User: The target is a helix-turn-helix transcriptional regulator from Gammaproteobacteria.

Target sequence: MQHGYILAFGRRTLMDNKLAFAAALRAMRASKGMTQEMLARATSRPYVGRLEKGESTPSVEKLQALSEALGISPLTLLALMLSVQEDQPTSAVLARLKQDLTQFEKAGGPQLLQRQVADGQLVPRTTGVPMDADRLADVLRHKAAGFTQKETAVRLGISTSTVHDMWKMNDQAE

Starting binder: SRELRDKMEQMIQLFRRVLERILEVDGEVTPKVGKDVLDFALAFFKSNMPDDEESRRLFKEFRRRMEELVKEAMAQ

Computed backbone of the complex, before any changes:
Amino acid sequence: MQHGYILAFGRRTLMDNKLAFAAALRAMRASKGMTQEMLARATSRPYVGRLEKGESTPSVEKLQALSEALGISPLTLLALMLSVQEDQPTSAVLARLKQDLTQFEKAGGPQLLQRQVADGQLVPRTTGVPMDADRLADVLRHKAAGFTQKETAVRLGISTSTVHDMWKMNDQAE
Amino acid sequence: SRELRDKMEQMIQLFRRVLERILEVDGEVTPKVGKDVLDFALAFFKSNMPDDEESRRLFKEFRRRMEELVKEAMAQ
Repeated sequence: MQHGYILAFGRRTLMDNKLAFAAALRAMRASKGMTQEMLARATSRPYVGRLEKGESTPSVEKLQALSEALGISPLTLLALMLSVQEDQPTSAVLARLKQDLTQFEKAGGPQLLQRQVADGQLVPRTTGVPMDADRLADVLRHKAAGFTQKETAVRLGISTSTVHDMWKMNDQAE
Repeated sequence: SRELRDKMEQMIQLFRRVLERILEVDGEVTPKVGKDVLDFALAFFKSNMPDDEESRRLFKEFRRRMEELVKEAMAQ
């Protein structure tokens, strides 16, 4: 059975994330000459013990706090975790990261990423997320009351196409 | 997945607010209005979730929870 995953009816199952992270954290902490207590104090939380027992994985916030306390990039801990989990050297992990980022760049990814943030804030979603609840409620109230789409648009002060889109979705449910 | 469940939870909060708005303005949710909200919510879920087995399982939970919300709103 190869390190990193187990075949389950013809497919490999990767090593548990919690165990791989525990190994990575133990090794990095030891390489820095730090005790668990020193690391726990530096993060202001007593979760290091649970992480090194393989009982949990850290949130992104915890990963960053651990990495700051260790004086390393959070990517270093993740590269070690993946190296253990996939039974490959960290050089292979880094090569894959570079390949993935190169492909992201070729696909116009940086521009897509920049569009997610404006003035230090997430740009509000414009698709697949529920719209203004009050507007939706008002449209549905008018539909139930027997108004036409045009009458509803006029009464609510919104476009006929906006009413149509909400109305059309309801008809499709039937 | 956690992403699909979070999306479902966002939809439930949307339609909870829809029902609250109707109660604020009309003072009641009639059976006709309640049915229209439920029908819309179910169609909205199908339009905004992928067509895979996990989403189909979440749909059953979503339907149950929406039926409860509408029932509660109508009982106000």

All structures and outcomes here are model predictions, untested by experiment.

What does Leu14Arg do to the binder?

Model: It leaves predicted binding about the same. In helix 1, leucine rests against target Met131 and Ala133, whereas arginine only grazes them and their neighbours. The starting design remains the template, the basis for the next mutation.

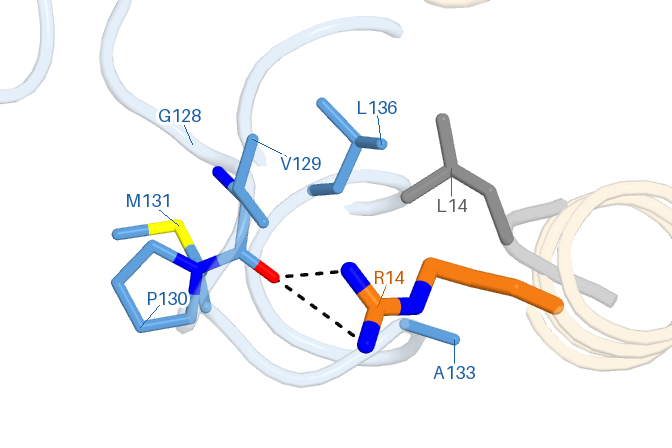
Leu14Arg near target Met131 and Ala133, with the old side chain gray, the new one orange and target residues blue. These views use one predicted model apiece and draw its polar contacts as dashes; some don't hold up in repeat predictions, and the text doesn't count them.

User: What about Ile22Glu + Lys32Arg?

Model: The pair is predicted to impair binding and is dropped. Ile22 in helix 1 lies against target Arg141, and Lys32 in helix 2 against target Ala144. The variant has no reliable placement, so its contacts cannot show which mutation is responsible.

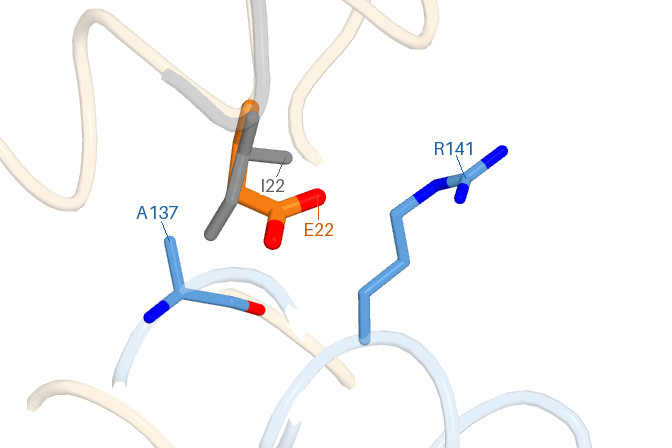
Ile22Glu beside target Ala137 and Arg141.

User: And Asp39Ser + Phe44His?

Model: Predicted binding hardly changes, so the template stays. In helix 2, serine removes a negative charge near target Glu174, while histidine keeps phenylalanine's contact with target Met169 but loses Met131. The binder shifts, and a gain and a loss may cancel.

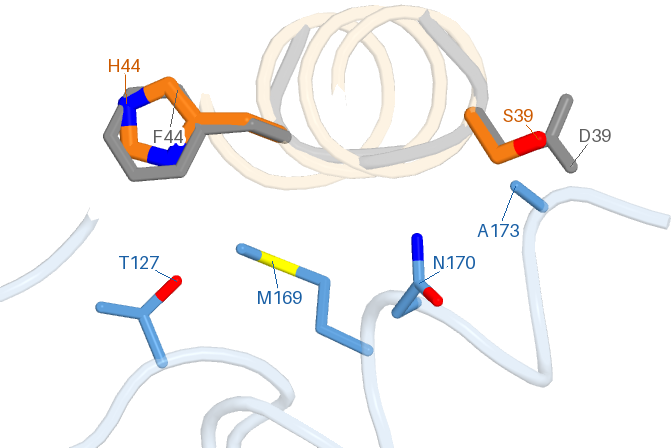
Asp39Ser + Phe44His near target Met169, Asn170 and Ala173, with the old binder laid onto the new pose.

User: How does Phe44Tyr fare?

Model: No real change in binding is predicted, and it is not kept. Both rings sit against target Met131 and Met169, so the added hydroxyl seems merely tolerated.

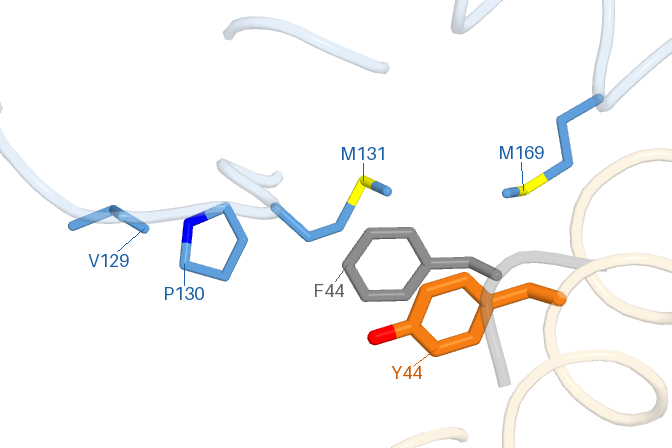
Phe44Tyr beside target Met131 and Met169.

User: What happens with Phe40Tyr + Phe44Tyr?

Model: This step is predicted to improve binding and becomes the template. Like phenylalanine, Tyr40 in helix 2 nestles among target Leu136, Leu140, Met166, Met169 and Asn170. The binder shifts, and Tyr44 keeps Met169 but leaves Met131. Since Phe44Tyr alone is neutral, the gain probably comes from Tyr40 or the pairing, though the contacts do not explain it.

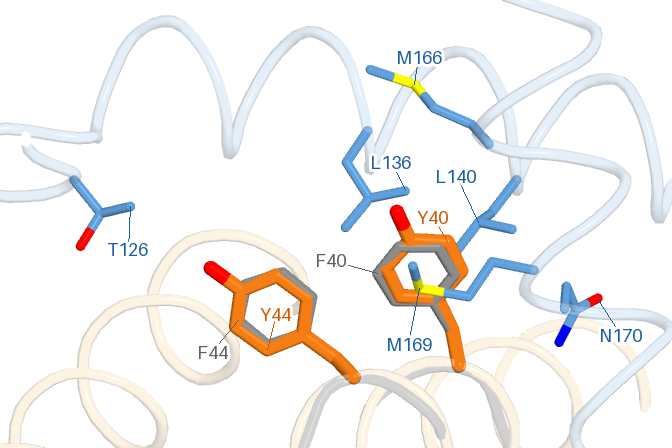
Phe40Tyr + Phe44Tyr near target Leu136, Met166 and Met169, with the old binder laid onto the new pose.

User: What does Pro50Gly do?

Model: Binding is predicted to hold steady, and the template stands. This loop proline touches target Gly108 and Gln111, while glycine makes no lasting contact, suggesting that those contacts matter little.

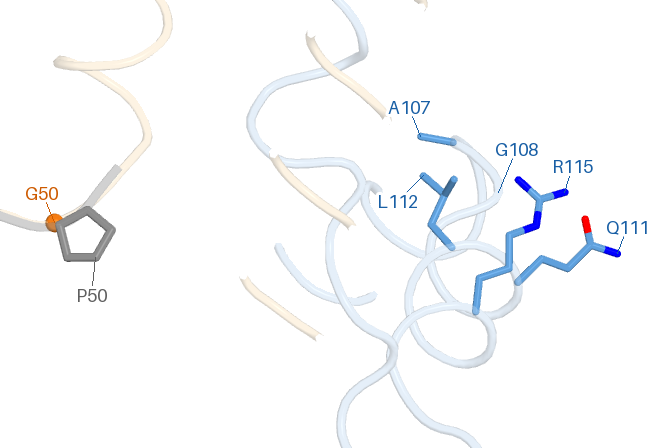
Pro50Gly near target Gly108 and Gln111.

User: And Lys35His + Asp36Thr + Asn48Gln?

Model: Together they make little difference to predicted binding and are not adopted. All lie in helix 2. Thr36 trades aspartate's backbone hydrogen bond with target Asn170 for packing against Leu140 and Ala144. His35 loses a faint contact with target Glu174, and Gln48 swaps one glancing contact patch for another as the binder moves.

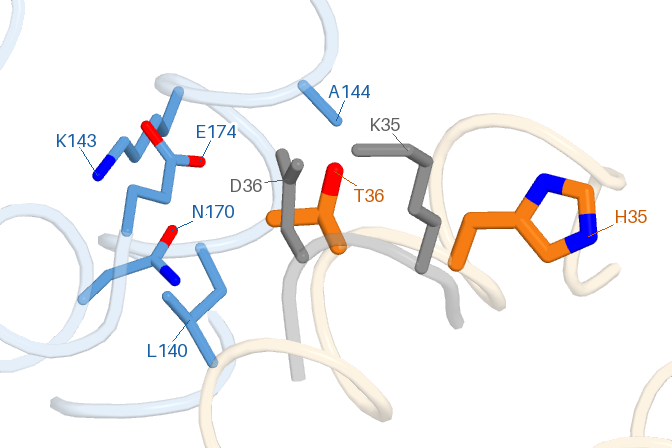
Asp36Thr and Lys35His near target Leu140, Ala144, Asn170 and Glu174.

User: What about Val18Gln + Asp52Glu?

Model: These are predicted to impair binding severely and are discarded. Val18 in helix 1 fits against target Ala133, Leu136 and Ala137, whereas Asp52, in a loop, has no stable contact. The variant cannot be placed with confidence. A larger, polar side chain on that nonpolar patch is a plausible cause, but it is not tried alone.

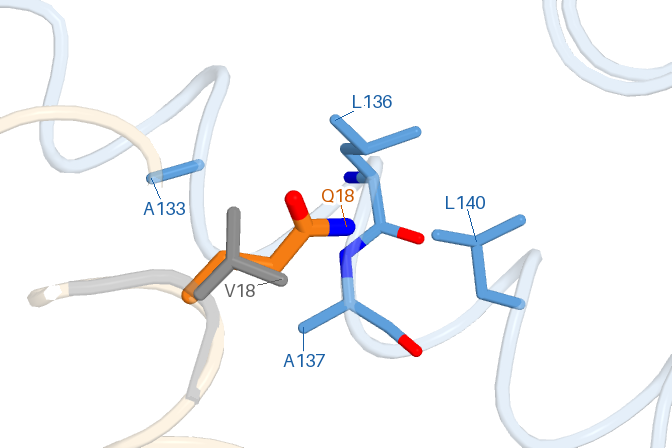
Val18Gln near target Ala133, Leu136 and Ala137, with the variant laid onto the earlier design's pose.

User: What does Asp52Asn do?

Model: Predicted binding is essentially unchanged, as is the template. Neither side chain holds on to the target, so the charge seems dispensable.

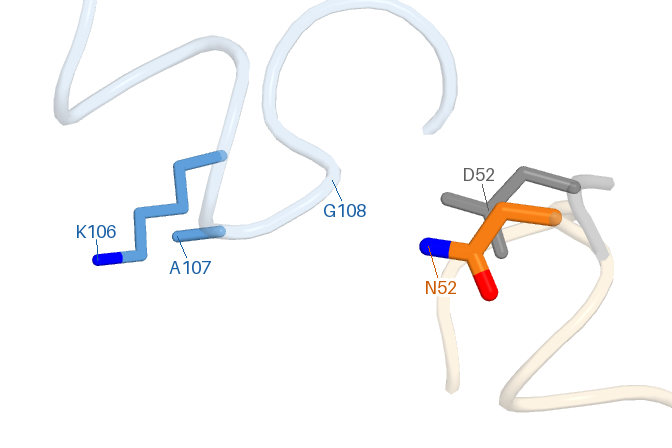
Asp52Asn with target Lys106, Ala107 and Gly108.

User: And Asp52Ser?

Model: This too is predicted to be neutral and is left out. Serine likewise makes no lasting contact. That tolerance points further toward Val18Gln as the cause of the earlier loss.

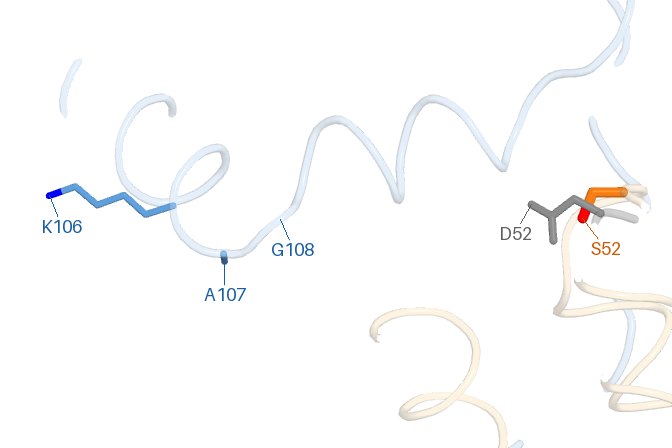
Asp52Ser with target Lys106, Ala107 and Gly108.

User: How does Asp36Tyr fare?

Model: It is predicted to improve binding greatly and joins the template. Tyrosine retains the backbone hydrogen bond with target Asn170 and adds packing against Leu140, Lys143 and Ala144. Its broad ring probably covers nonpolar surface, including lysine's hydrocarbon stem, that aspartate leaves bare and threonine only partly reaches. As the binder shifts, its Ala43 meets target Met169 and its Tyr44 leaves that residue.

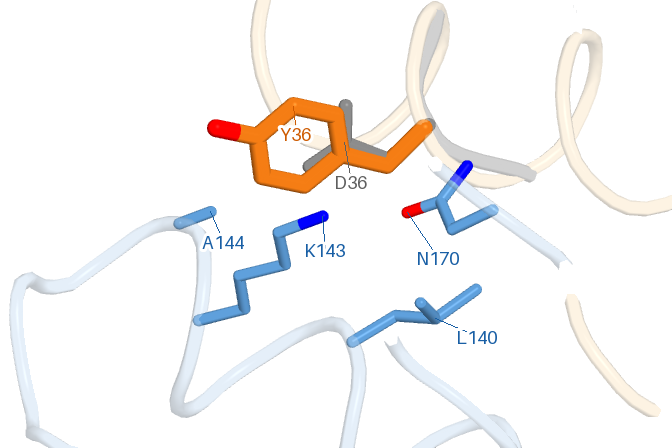
Asp36Tyr beside target Leu140, Lys143, Ala144 and Asn170.

User: What happens with Leu14Pro + Glu28Val + Arg57Glu?

Model: The trio is predicted to improve binding, and all three carry forward. Pro14 keeps target Met131 but loses Ala133, and the pose changes. Position 28, in a loop, and position 57, in helix 3, have no steady target contact before or after. The contacts do not explain the gain, and no single mutation can be credited.

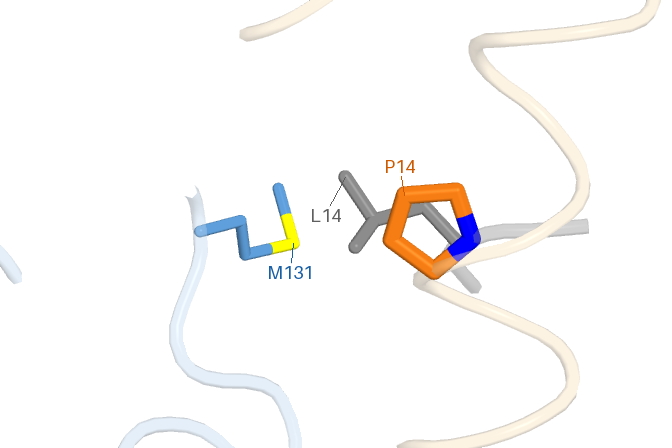
Leu14Pro beside target Met131, with the old binder laid onto the new pose.

User: And Met11Leu + Tyr40Leu?

Model: A large impairment of binding is predicted, so neither is kept. Position 11 in helix 1 stays off the interface. Leu40 retains target Leu136, Met169 and Asn170 and picks up Leu140, but loses Met166, which both phenylalanine and tyrosine reach. Leucine may be too short for this site, though Met11Leu could also disturb the binder's fold.

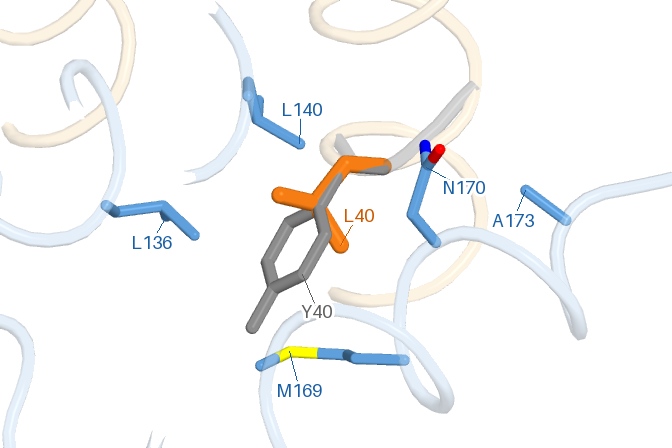
Tyr40Leu among target Leu136, Leu140, Met169 and Asn170, with the old binder laid onto the new pose.

User: What about Gln10Phe + Ile22Tyr?

Model: They are predicted to impair binding sharply, leaving the template as it is. In helix 1, Phe10 reaches target Ala118 and Val123, where glutamine has no stable contact. Tyr22 keeps isoleucine's partners, target Ala137 and Arg141, and hydrogen-bonds to their backbone. However, the binder shifts and its Val33 loses target Leu140 and Ala144. Either bulky ring may be displacing helix 2.

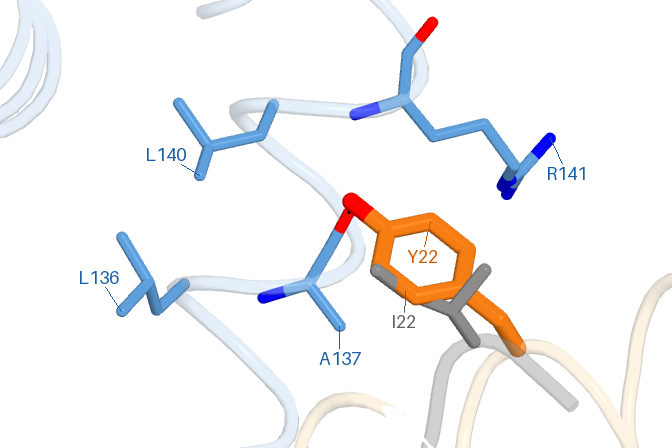
Ile22Tyr beside target Ala137 and Arg141.

User: What does Val33Ala + Tyr36Asp + Tyr44Phe do?

Model: This step is predicted to impair binding greatly and is set aside. In helix 2, Ala33 loses valine's contact with target Leu140 and only brushes Ala144. Asp36 forms a backbone hydrogen bond with target Asn170 but gives up the ring's packing on Leu140, Lys143 and Ala144. Phe44 moves from target Met131 to Val129, Pro130 and Met169 as the pose shifts. Undoing the earlier gain at position 36 probably contributes, though the mutations are not separated here.

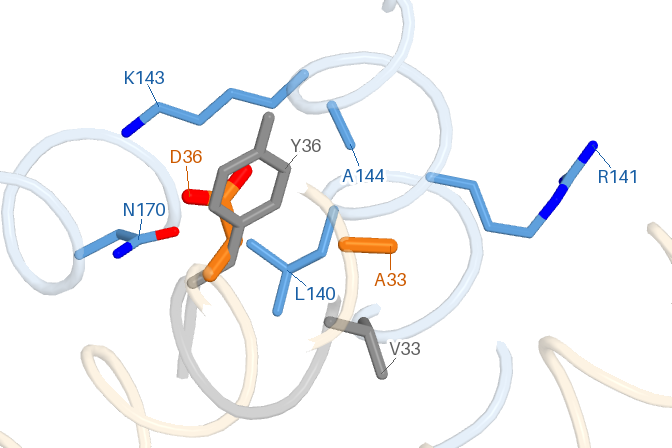
Tyr36Asp and Val33Ala near target Leu140, Lys143, Ala144 and Asn170.

User: Which design comes out best, and what does this target want?

Model: The best carries Leu14Pro + Glu28Val + Asp36Tyr + Phe40Tyr + Phe44Tyr + Arg57Glu. It is predicted to bind far better than the start, with a confidently modelled interface.

Final binder: SRELRDKMEQMIQPFRRVLERILEVDGVVTPKVGKYVLDYALAYFKSNMPDDEESRELFKEFRRRMEELVKEAMAQ

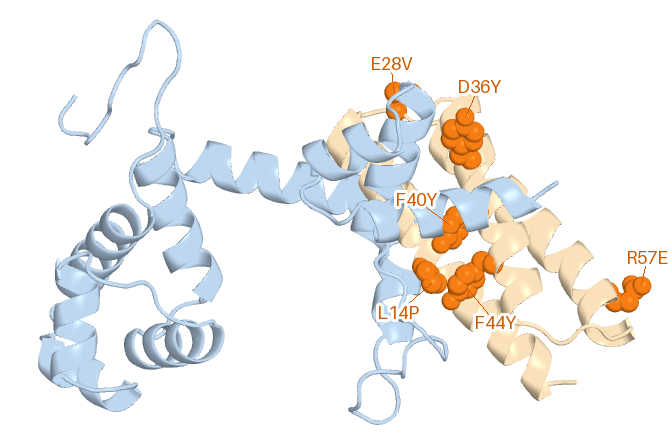
The final complex, with the target pale blue, the binder pale orange and side chains that differ from the start as orange spheres.

The predictions favor two helices covering a largely nonpolar target surface. On binder helix 2, the clearest preference is tyrosine at 36, across target Leu140, Lys143 and Ala144, supported by Val33. Position 40 appears to want an aromatic ring, preferably tyrosine, reaching target Leu136, Met166 and Met169. On helix 1, they favor keeping compact, nonpolar Val18 and Ile22 around target Ala137. At the edge, binder Arg21 and Asp26 form salt bridges with target Asp138 and Arg141 respectively, though neither is varied. Binder positions 14, 44, 50 and 52 look more forgiving.

The predictions caution against a polar residue at 18, charge or bulk at 22, and smaller side chains at 33, 36 and 40, although these warnings rest mostly on combined mutations. Extra contacts appear to offer little if they cost the central packing.